Student: What surface of the target does this nanobody cover?

Tutor: A mostly helical patch of a DUF7660 domain-containing protein, where aromatic and aliphatic side chains lie among acidic ones. Every structure and binding effect we discuss is a computer prediction, not a measurement.

Student: The target sequence is: MLDEFFPISSKDDLVKLISALAKDFKENPDEWENKDLSSYLEAVASWIEDMDGYYENTNQPIPKDTNWKVFADILMAAKVYE

The starting nanobody is: EVQLVESGGGLVQPGGSLRLSCAASGFLFQFYTMSWVRQAPGKGLEWIGRIDLFVKTDYNPSLKSLVTISRDNSKNTLYLQMNSLRAEDTATYYCARSYYKRPGELDIWGQGTTVTVSS

Numbering runs sequentially along each chain, with no antibody scheme. What does the opening round's swap, Y99D in CDR3, do?

Tutor: It is predicted to be severely damaging. The binder's Y99 lies against target E33 and V80 and hydrogen-bonds to the backbone of target E31. The variant has no reliable pose, but aspartate plausibly suffers from bringing negative charge near two glutamates.

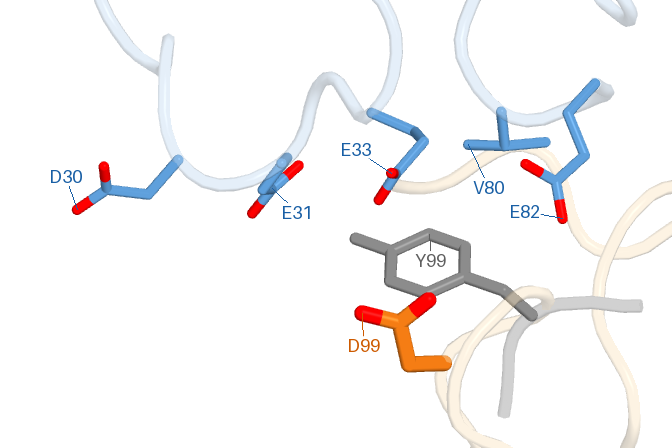
Y99D near target E31, E33 and V80, with the old side chain gray, the new one orange and target residues blue. Each close-up shows one of several predicted models, with close polar atoms joined by dashes; the text counts only contacts that most of the models share.

Student: What about Y99F?

Tutor: That is predicted to be tolerated, without gain. Phenylalanine still meets target E33 and V80 but loses the hydrogen bond, which therefore seems dispensable. The starting sequence remains our working design.

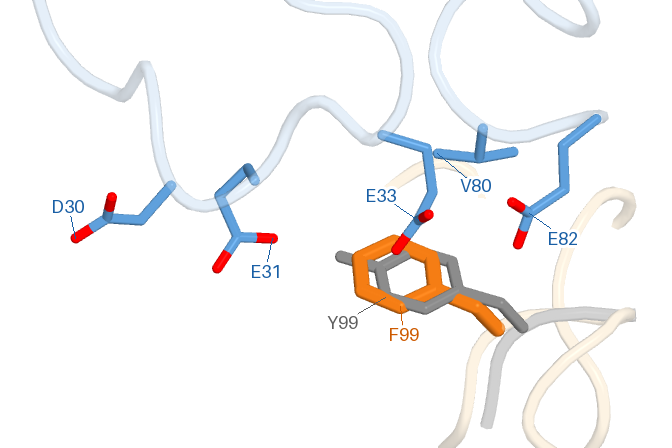
Y99F beside target E31, E33 and V80.

Student: And F31D in CDR1 with L53F in CDR2?

Tutor: The calculation strongly disfavors the pair. Binder F31 nestles among target W47, Y54, D73, M76 and A77, while binder L53 touches that same tryptophan. No dependable pose emerges afterward. Burying a charge in this largely nonpolar pocket is probably costly, though the round cannot separate the swaps.

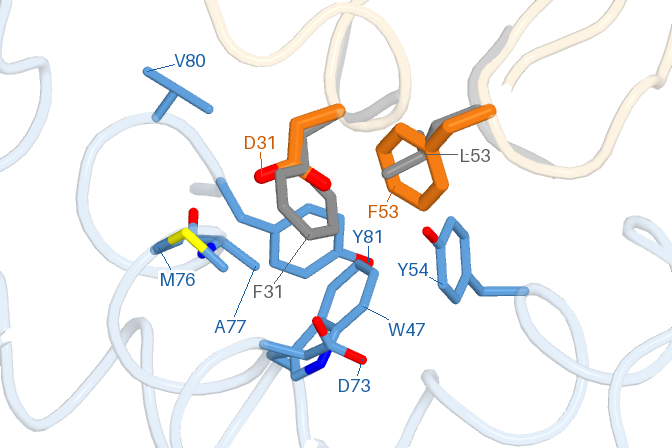
F31D and L53F laid onto the earlier pose, with target W47, Y54, M76 and A77.

Student: How does Y99R fare?

Tutor: It comes out about level in silico and is not kept. Arginine exchanges tyrosine's contacts for a salt bridge to target E33. This acidic neighborhood apparently accepts either a ring or a positive charge.

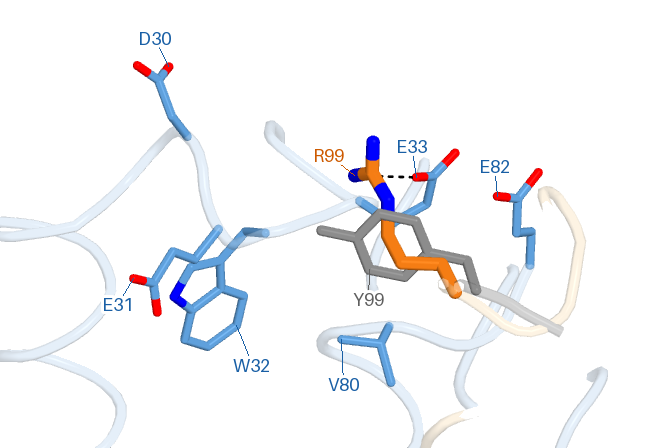
Y99R near target E31, E33 and V80.

Student: What happens with Q30L in CDR1?

Tutor: It underperforms badly in silico. The binder's Q30 rests against target Y54, and with leucine the complex cannot be placed reliably. Leucine could also sit against a ring, so that contact doesn't explain the loss.

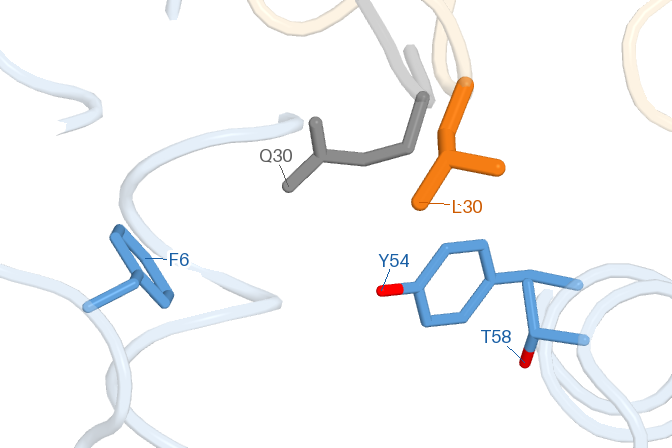
Q30L with target F6, Y54 and T58.

Student: And Y100R with P103A, both in CDR3?

Tutor: Together they are predicted to be highly damaging. Binder Y100 leans on target Y81, while binder P103 has no steady partner, and the variant's pose is uncertain. Lost ring packing or a loosened loop could be responsible.

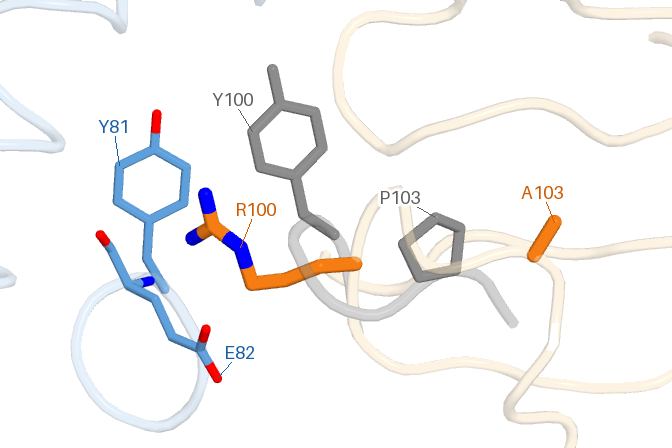
Y100R and P103A with target Y81 and E82.

Student: What does F31I do?

Tutor: It is heavily disfavored by the calculation, leaving no trustworthy pose. Isoleucine is hydrophobic, but its branched shape probably cannot replace a flat ring among target W47, Y54 and M76.

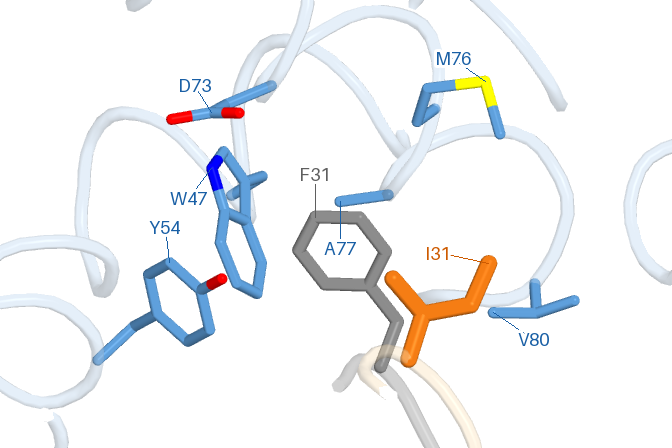
F31I among target W47, Y54, M76 and A77.

Student: And F31S?

Tutor: Serine also underperforms by a wide margin in silico, with no settled pose. Being small and polar, it would likely leave phenylalanine's pocket unfilled. Both single swaps suggest that this site needs aromatic bulk.

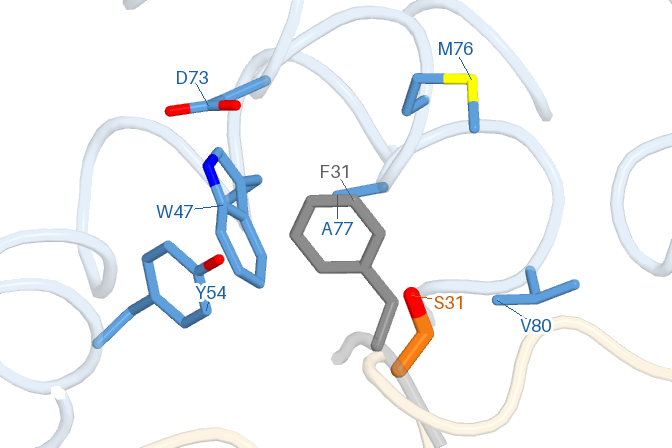
F31S among target W47, Y54, M76 and A77.

Student: What about F54D in CDR2?

Tutor: The predicted damage is large. Binder F54 spreads across target D50, G53, Y54 and Y81, and its backbone hydrogen-bonds to target N57. Aspartate's contacts can't be assigned, but it presumably gives up that packing and repels D50.

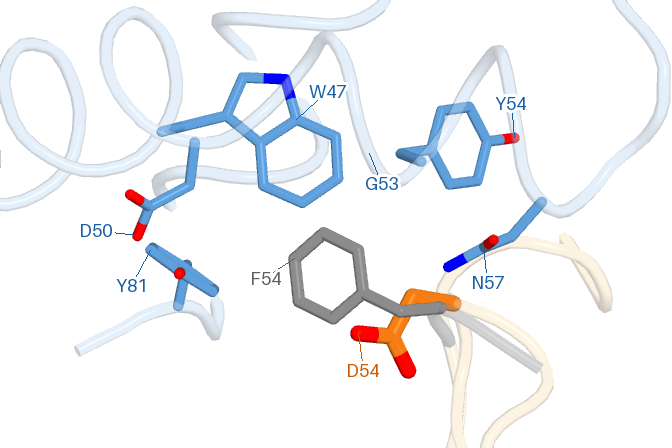
F54D beside target D50, G53, Y54, N57 and Y81.

Student: How does K101H in CDR3 compare?

Tutor: It outperforms the start in silico and becomes the working design. Like lysine, histidine touches target E82 and hydrogen-bonds to its backbone, but it also reaches target Y81. That added ring contact may explain the gain, although binder L28 loses touch with target D3.

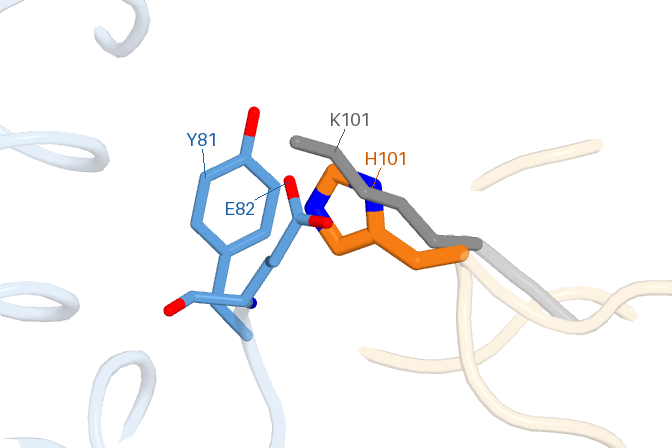
K101H with target Y81 and E82.

Student: On that background, what does F54I do?

Tutor: The calculation disfavors it sharply, and no clear pose remains. Since a nonpolar replacement fares poorly as well as a charged one, the broad ring lying across target G53, Y54 and Y81 is probably what matters.

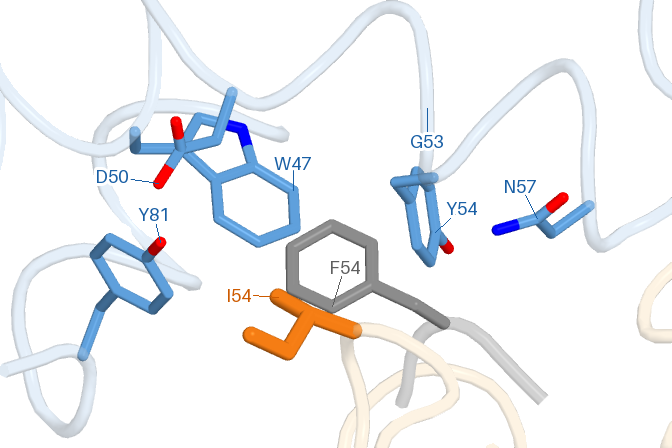
F54I beside target D50, G53, Y54 and Y81.

Student: And L53F combined with R102H in CDR3?

Tutor: This pair falls far below the working design in silico. Binder L53 touches target W47, and binder R102 forms a salt bridge with target E33; the new contacts are uncertain. Phenylalanine may crowd the site, and mostly neutral histidine may forfeit the bridge, but neither swap appears alone.

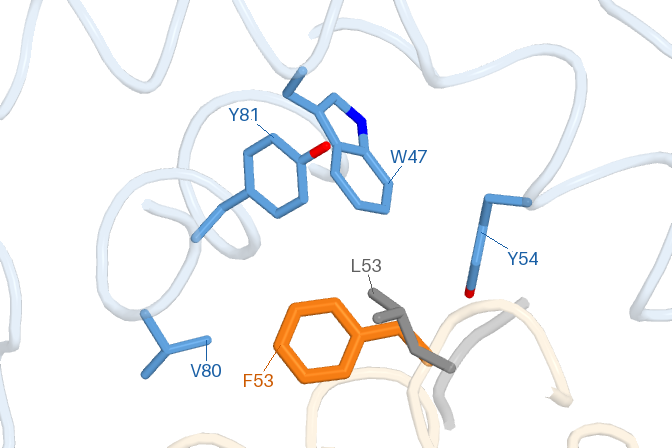
L53F near target W47, Y54, V80 and Y81.

Student: What does Y99F do with H101 present?

Tutor: Again it is predicted to be tolerated, and tyrosine stays. Both rings contact target E33 and V80, and here tyrosine has no hydrogen bond to lose.

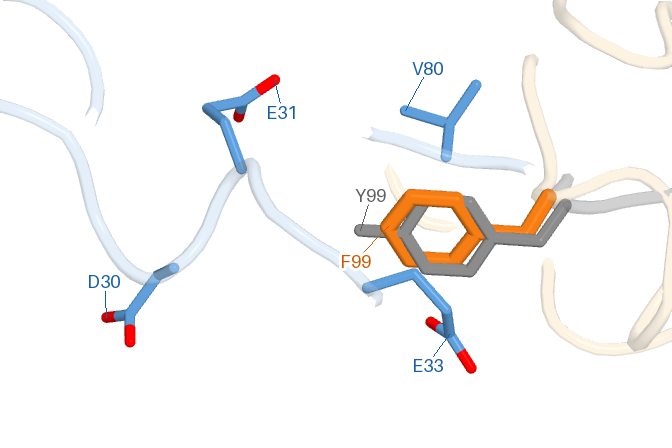
Y99F with target D30, E31, E33 and V80.

Student: How about Y32F in CDR1?

Tutor: That swap is predicted to be advantageous and joins K101H in the working design. Either ring sits against target V80, so the contacts don't explain the gain. Shedding a hydroxyl might make burial beside valine easier.

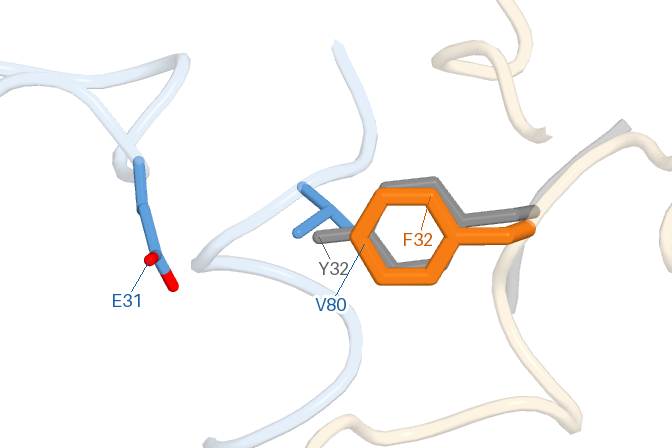
Y32F near target E31 and V80.

Student: What about L28E in CDR1 with V55I in CDR2?

Tutor: The calculation finds little difference, so neither is carried forward. Glutamate keeps leucine's contacts with target L2 and M76, drops one with D3, which this working design makes, and gains a salt bridge to K79. Isoleucine keeps target N57 and adds T58, while binder F31 loses target D73. Gains and losses may cancel.

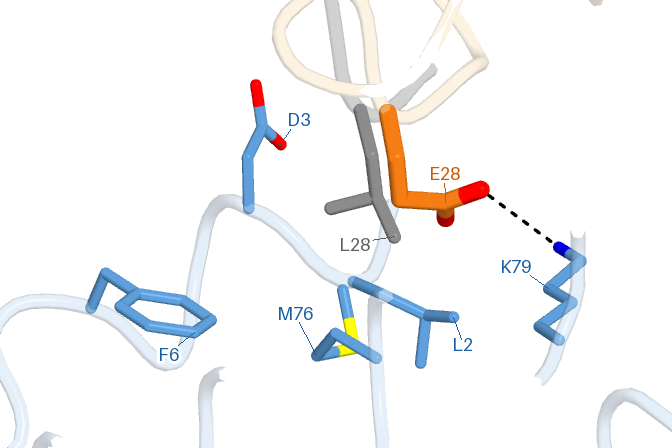
L28E with target L2, D3, M76 and K79.

Student: And F27M in CDR1 with Y100P in CDR3?

Tutor: The pair is favored by the calculation, and both enter the working design. Binder residue 27 only grazes target D3, before and after. Proline retains tyrosine's contact with target Y81 and adds V80, while binder F31 loses target D73. Proline may also steady the loop, but neither swap can be credited alone.

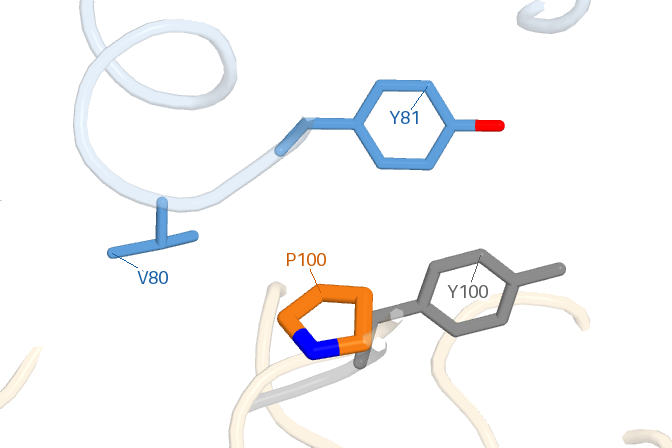
Y100P against target V80 and Y81.

Student: Which design is best overall?

Tutor: The one carrying F27M, Y32F, Y100P and K101H, which far outperforms the start in silico: EVQLVESGGGLVQPGGSLRLSCAASGMLFQFFTMSWVRQAPGKGLEWIGRIDLFVKTDYNPSLKSLVTISRDNSKNTLYLQMNSLRAEDTATYYCARSYPHRPGELDIWGQGTTVTVSS

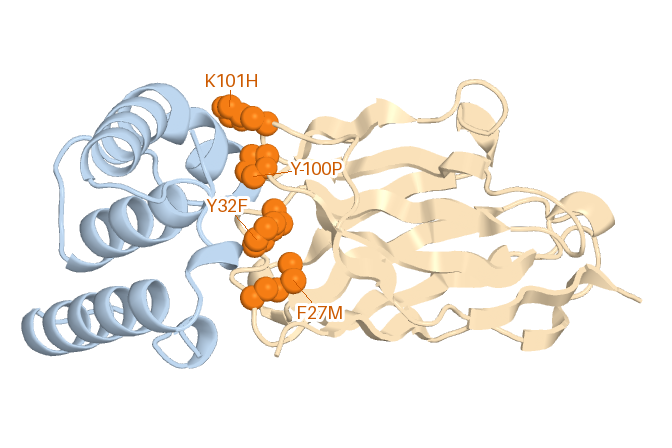
The whole final complex, with the target pale blue, the binder pale orange and side chains that differ from the start as orange spheres.

Student: So what does this target want from a binder?

Tutor: The predictions favor aromatic rings at binder positions 31 and 54: F31 among target W47, Y54, M76 and A77, and F54 across target G53, Y54 and Y81. Around target V80, Y81 and E82, they favor phenylalanine at binder position 32 and histidine at 101, with proline at 100 supported only alongside M27.

At the acidic edge, binder R97 and R102 form modelled salt bridges with target E31 and E33 respectively, and binder position 99 accepts tyrosine, phenylalanine or arginine.

The calculations argue against aspartate at 99, leucine at 30, and replacing the rings at 31 or 54 with smaller side chains, even hydrophobic ones. L53F, Y100R, P103A and R102H deserve caution, though each is disfavored only as part of a pair.